# Varying a nanobody against UPF0235 protein CKO25_01045

The target is UPF0235 protein CKO25_01045 from Chromatiaceae.

Target sequence: MTWSRWRGDALELALHLTARATKDAFIGPAGDAYRVAIKAPPREGQANLSLRRFIAKAFGVPPSRVSLIAGARSRHKRVRIDAPRQFPIPIEPPPRGGSSGDFADTRSH

Starting nanobody, numbered sequentially along the chain: EVQVVESGGGLVQPGGSLRLSCAASGFGFIFSGAAVGWYRQAPGNQHERVAIITTVGITDYPDSVKGRFTISRDNAKNTGYLQMNSLKSEDTAVYYCATWWWNRSDRLRLYWGQGTQVTVSS

Modelled complex:
Amino acid sequence: MTWSRWRGDALELALHLTARATKDAFIGPAGDAYRVAIKAPPREGQANLSLRRFIAKAFGVPPSRVSLIAGARSRHKRVRIDAPRQFPIPIEPPPRGGSSGDFADTRSH
Amino acid sequence: EVQVVESGGGLVQPGGSLRLSCAASGFGFIFSGAAVGWYRQAPGNQHERVAIITTVGITDYPDSVKGRFTISRDNAKNTGYLQMNSLKSEDTAVYYCATWWWNRSDRLRLYWGQGTQVTVSS
Repeated sequence: MTWSRWRGDALELALHLTARATKDAFIGPAGDAYRVAIKAPPREGQANLSLRRFIAKAFGVPPSRVSLIAGARSRHKRVRIDAPRQFPIPIEPPPRGGSSGDFADTRSH
Repeated sequence: EVQVVESGGGLVQPGGSLRLSCAASGFGFIFSGAAVGWYRQAPGNQHERVAIITTVGITDYPDSVKGRFTISRDNAKNTGYLQMNSLKSEDTAVYYCATWWWNRSDRLRLYWGQGTQVTVSS
């Protein structure tokens, strides 16, 4: 998936933010970003704070584990989530380093 | 430790259907708190995502299987499922179930089954 990646134990998301929505919600993927709606006004300080709170609640972590790493003045945001506890959207597990050796060898059974 | 076991693979004709099961068990494992995914790998290829279901039942599929495959889960039975309809020869692969979750120690735990062979051949 092009809108999410793992950096160690941290999850990075590329988000497309729509402010002034009727509710906070994940909308769906769109290209290289995941669309998210936030109730807050489009003023960047308010929207960024509301986004961080929404992401923290949805991924089951305190707000201090969610940081805005790019896009403070843009609708195109990048966030980092340290050690997320829940997967509210379809996040793949971190890639393994190297080969397909993570699969069990079905021939030996 | 957690064990993940796939079943339900086999040989089918093009246009046929199969239902794969993914049974997960283990001390300390809370299946309802884990995401479930199905992946497949054909000879000479890298594995590819086939389906994901979140802890709240939201699903995702690549375009290659969308509309034909359906992932589901039964948390009471610690089991995930993949219903595969309208099978094509290009669906021939070993299918693997994966489960992943964050435990109390903030560690990601990822568990894979041994795989089940699906062969679509006329």

Every structure and binding outcome here comes from computation, and none from experiment.

## Trial 1: D60N, D106E and L108H

With D60N, D106E and L108H, the nanobody comes out behind the starting design in the prediction. Originally, its D60 rests against target M1 and P90, its D106 forms salt bridges with target R65 and R85, and its L108 touches target P94. The variant has no reliable modelled pose, and no one change can be blamed.

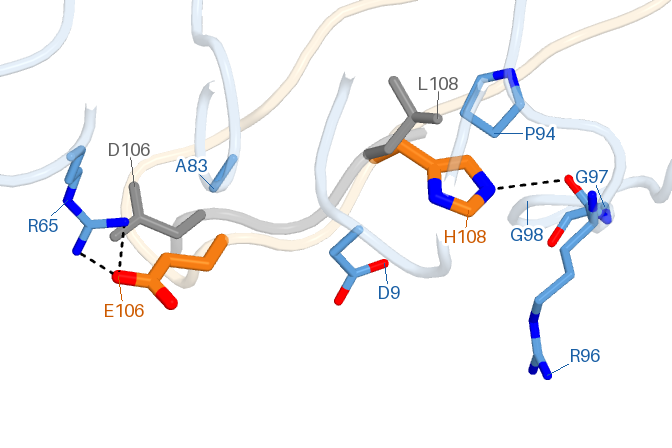
L108H and D106E near target D9, R65, A83 and P94, with old side chains gray, new ones orange and target residues blue. Only one of the repeated predictions is pictured each time, with dashes for its possible hydrogen bonds; a bond that most other predictions lack is treated as absent in the text.

## Trial 2: L108F

L108F alone comes out about level with the start in the prediction. In CDR3, the leucine contacts target P94, while the phenylalanine also reaches P93. The extra contact brings no clear benefit, so leucine stays.

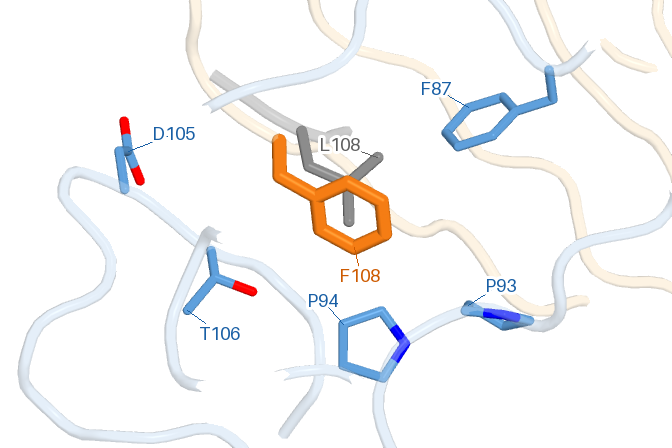
L108F beside target F87, P93 and P94.

## Trial 3: T54H, D60T and L108G

Combining T54H, D60T and L108G puts the design far behind the start in the prediction. All three original side chains lie against the target's proline-rich loop, between P88 and P94. A bulky histidine may crowd it, and glycine offers no side chain for packing, but without a dependable pose these are guesses.

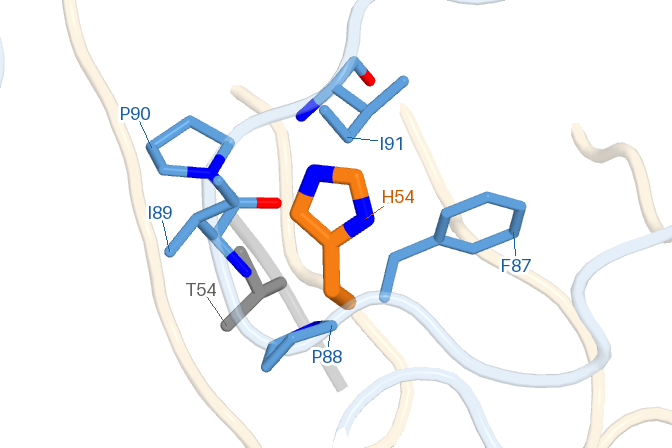
T54H against target residues F87 to I91.

## Trial 4: I58L, W100F and N103R

I58L, W100F and N103R together come out far behind the start in the prediction. Beforehand, binder I58 only grazes the target, and the backbone of binder N103 hydrogen-bonds to target R85. Binder W100 sits against target F87, E92 and P93 and bonds to the I91 backbone. The variant cannot be placed confidently, leaving the cause open.

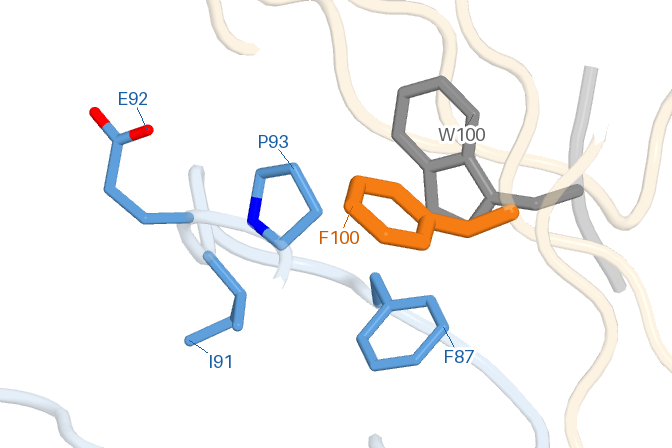
W100F among target F87, I91, E92 and P93.

## Trial 5: W100S

The single change W100S falls far behind the start in the prediction. No trustworthy pose emerges, but serine is probably too small to replace tryptophan's broad packing surface or reach the backbone of target I91. Phenylalanine also cannot donate that hydrogen bond, so losing W100 may have hurt the previous trial too.

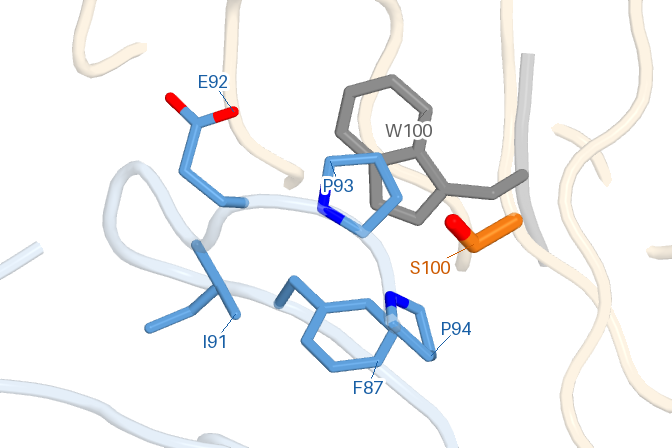
W100S with target F87 and I91 to P94.

## Trial 6: T54S

T54S comes out far ahead of the start in the prediction and becomes the best design so far. The CDR2 threonine lies against target P88, I89 and P90. Serine keeps the P88 and I89 contacts and adds a hydrogen bond to the P88 backbone, while binder I58 settles onto target P90.

Removing a methyl group plausibly lets the hydroxyl approach the loop's backbone. The gain comes even though binder W102 loses target W6 and binder D106 loses its salt bridge to target R65.

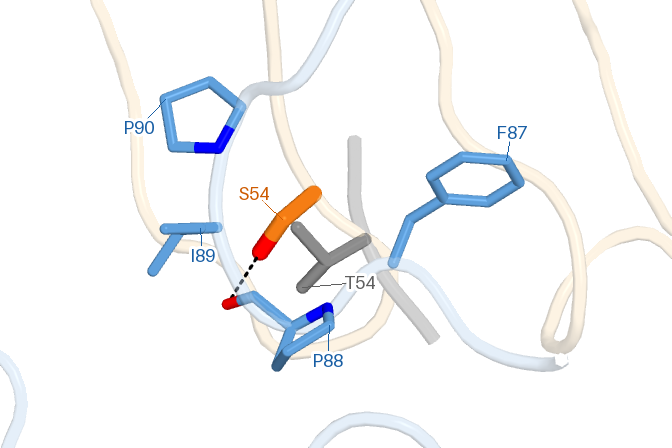
T54S beside target F87, P88, I89 and P90.

## Trial 7: V36L

Adding V36L leaves the prediction about level with the T54S design. Neither side chain makes lasting contact with the target from this CDR1 position, which fits the outcome. Valine is retained.

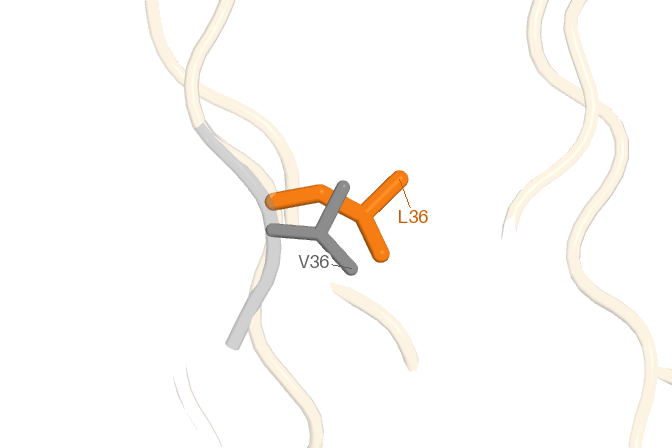
V36L, with no target residue near enough to draw.

## Trial 8: D60Y

In the prediction, D60Y comes out behind the best design so far. Tyrosine keeps aspartate's contacts with target M1 and P90 and adds W3. However, binder S54 and W102 lose their hydrogen bonds to the backbones of target P88 and P84, and W102 leaves target F87. The larger ring seems to gain its contact at the expense of more useful ones.

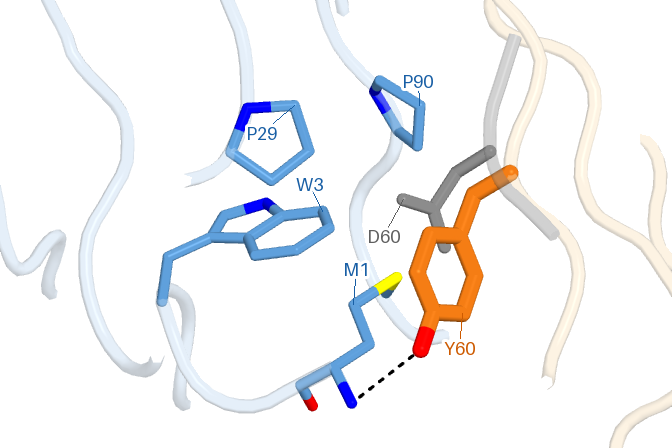
D60Y near target M1, W3, P29 and P90.

## Trial 9: S54D

S54D lands far behind the best design so far in the prediction. Serine bonds to the backbone of target P88, whereas the aspartate variant has no reliable pose. A carboxylate cannot donate that bond, and burying its charge against a largely nonpolar loop is likely costly.

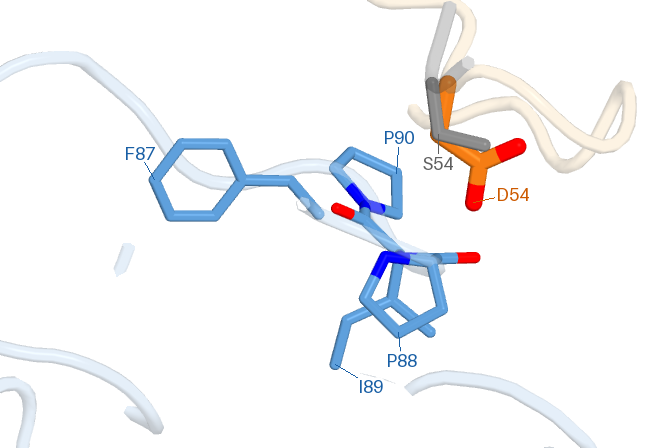
S54D next to target residues F87 to P90.

## Trial 10: T59Y, W102Q and L110I

T59Y, W102Q and L110I roughly tie with the best design so far in the prediction and are not kept. Binder position 59 skims target P90 either way. Unlike tryptophan, binder Q102 misses target F87 but bonds to D9 and R85, while binder I110 keeps target P93 and trades F103 for P94. The pose shifts, and gains and losses may cancel.

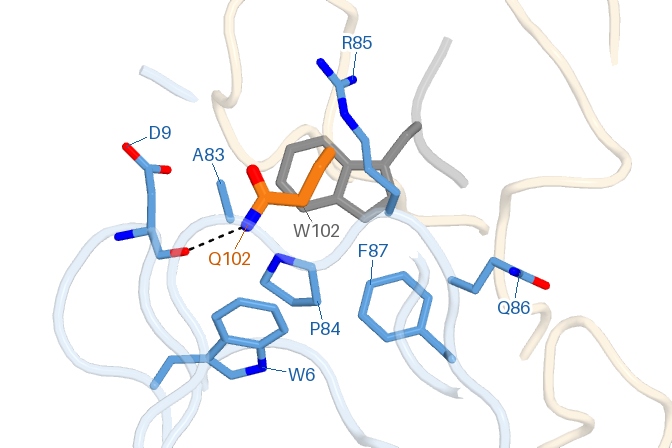
W102Q among target W6, D9 and A83 to F87.

## Trial 11: S54G

With S54G, the nanobody comes out behind the best design so far in the prediction. Glycine gives up serine's hydrogen bond and packing at target P88 and I89, and merely brushes F87. Binder A35 and T55 gain contact with target F87, apparently too little to compensate. Position 54 seems to need a hydroxyl as well as small size.

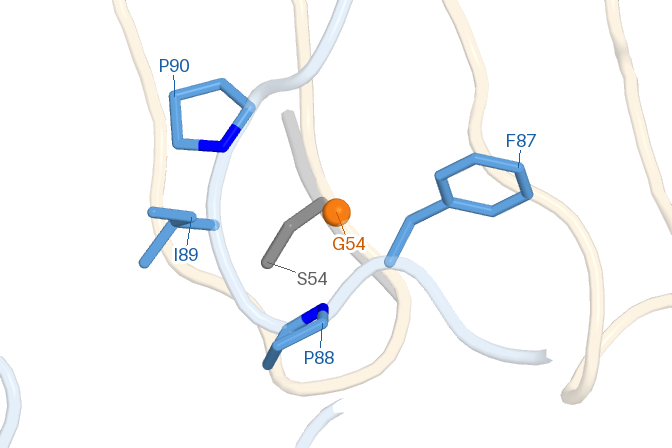
S54G alongside target F87, P88, I89 and P90.

## Trial 12: Y111L

Y111L makes little difference in the prediction, so the T54S design stands. The tyrosine touches T106 in the target's tail, while leucine finds no steady partner. That contact appears dispensable.

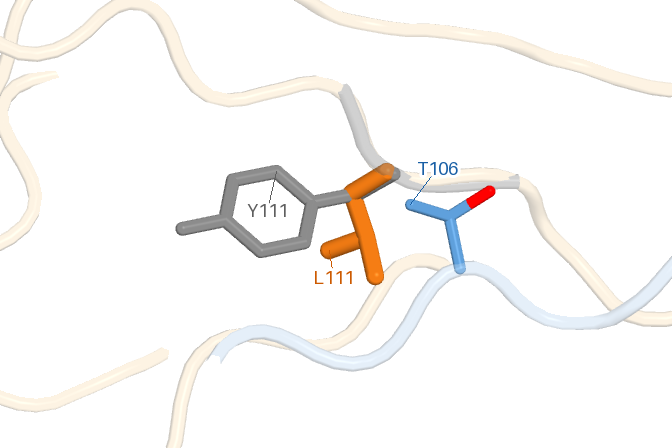
Y111L beside target T106.

## Trial 13: T55A

T55A drops far behind the best design so far in the prediction. Threonine holds the backbone of target F87 through hydrogen bonds from both its own backbone and its hydroxyl, while alanine scarcely reaches F87. The pose shifts, and binder W100 loses target F87 as well, suggesting that T55 helps align the wider interface.

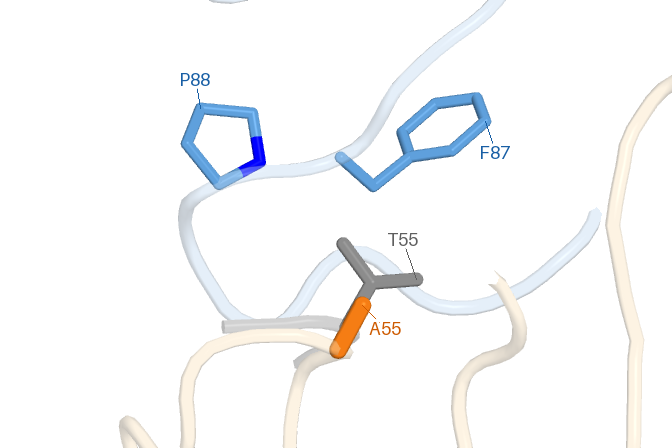
T55A near target F87 and P88.

## Trial 14: W102F

W102F comes out ahead in the prediction and joins T54S in the best design so far. Tryptophan contacts target P84, R85 and F87 and bonds to the P84 backbone. Phenylalanine loses that bond but nestles among target W6, D9, A83, P84 and F87, with its backbone bonding to R85. The smaller ring may fit this hollow better. Meanwhile, binder S54 switches its hydrogen bond from target P88 to F87.

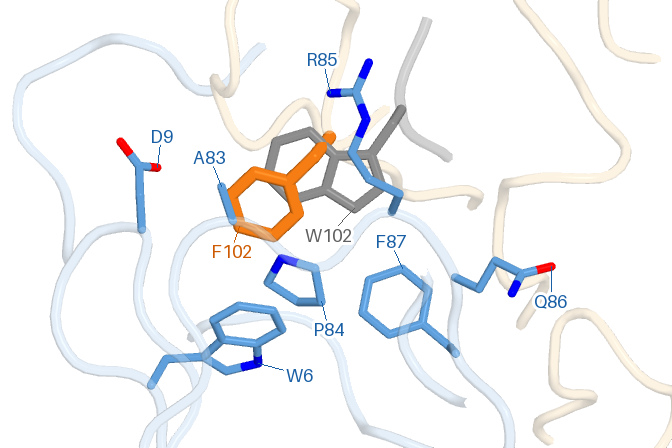
W102F surrounded by target W6, D9, A83, P84, R85 and F87.

## Trial 15: I52T

Against the design carrying T54S and W102F, I52T comes out behind in the prediction. Isoleucine spans target P90 and E92, but threonine reaches only P90. Although binder Y39 gains a hydrogen bond to target E92, the longer nonpolar side chain seems to be worth more.

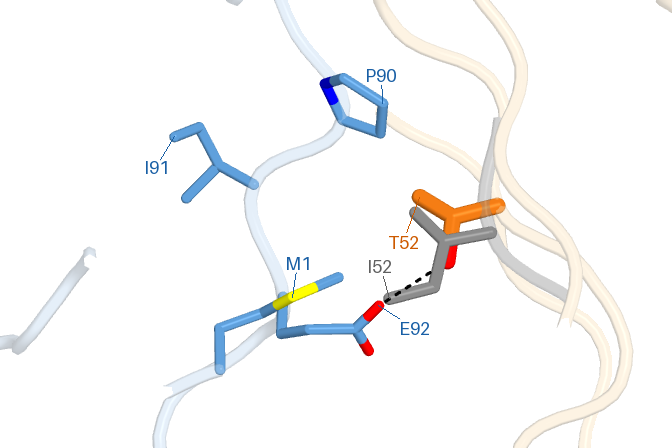
I52T with target M1, P90, I91 and E92.

## Trial 16: D106G

D106G runs about even with the best design so far in the prediction and is not carried forward. Glycine loses the salt bridges to target R65 and R85 and the contact with A83. These charge pairs may contribute little, or gains elsewhere, such as binder Y39 bonding to target E92, may offset them.

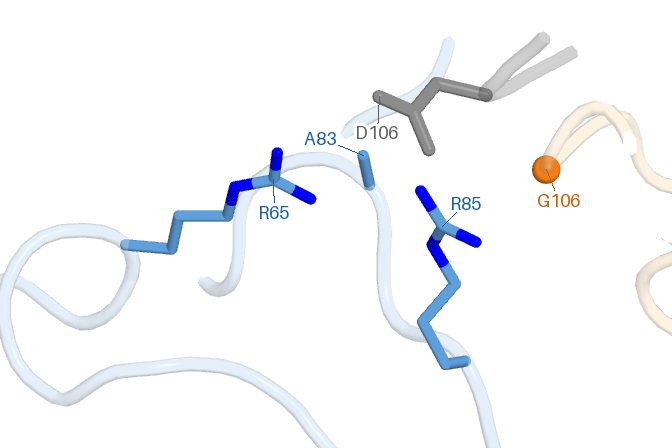
D106G near target R65, A83 and R85.

## Trial 17: R107P

R107P comes out far behind the best design so far in the prediction. Both residues only graze target D9, so direct contacts do not explain this. Proline restricts the backbone and may distort CDR3, consistent with neighbouring D106 losing its salt bridge to target R65.

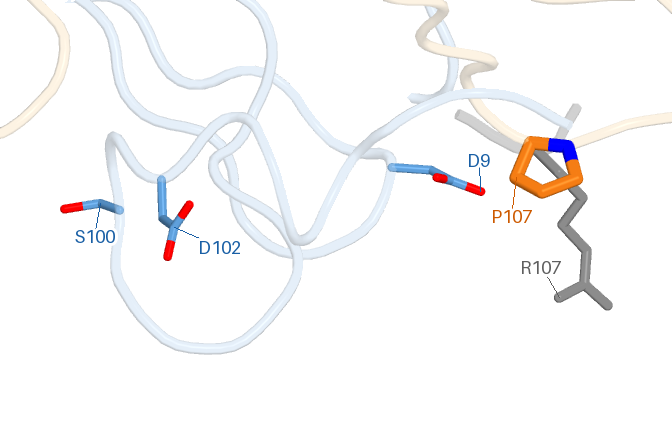
R107P with target D9, S100 and D102.

## Trial 18: F102I, N103T and L108F

Together, F102I, N103T and L108F come out ahead of the best design so far in the prediction and are kept. Binder I102 still packs against target W6, D9, A83 and P84, but loses F87 and the bond to R85. Binder T103 preserves its position's backbone bond to target R85, and binder F108 adds target P93 to W6 and P94. Binder S54 also gains packing against target F87. No single change can take the credit, and L108F alone was about neutral in the starting design.

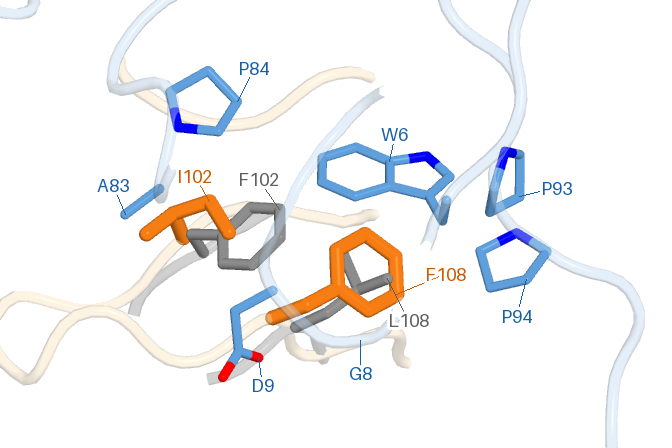
F102I and L108F among target W6, D9, A83, P84, P93 and P94.

## The best design and what the target wants

The overall best design carries T54S, W102I, N103T and L108F, and comes out far ahead of the start in the prediction, with a confidently modelled interface.

Final sequence: EVQVVESGGGLVQPGGSLRLSCAASGFGFIFSGAAVGWYRQAPGNQHERVAIISTVGITDYPDSVKGRFTISRDNAKNTGYLQMNSLKSEDTAVYYCATWWITRSDRFRLYWGQGTQVTVSS

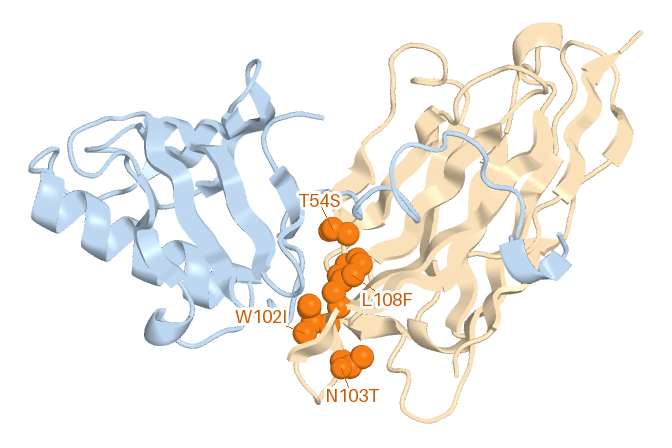
The final complex, with the target pale blue, the binder pale orange and side chains that differ from the start as orange spheres.

The predictions favor a binder that follows the target loop from A83 to P94, bonding to its backbone and covering its nonpolar side chains. In CDR2, that means a small hydroxyl-bearing serine at 54, threonine at 55 and nonpolar isoleucine at 52. In CDR3, they favor tryptophan at 100 and a hydrophobic residue smaller than tryptophan at 102. Binder position 108 accepts leucine or phenylalanine, position 103 bonds through its backbone, and the side chains at 106 and 111 appear to matter less.

The predictions disfavor extra bulk, negative charge or glycine at binder position 54, tyrosine at 60, proline at 107, and trimming the side chains at 52, 55 or 100.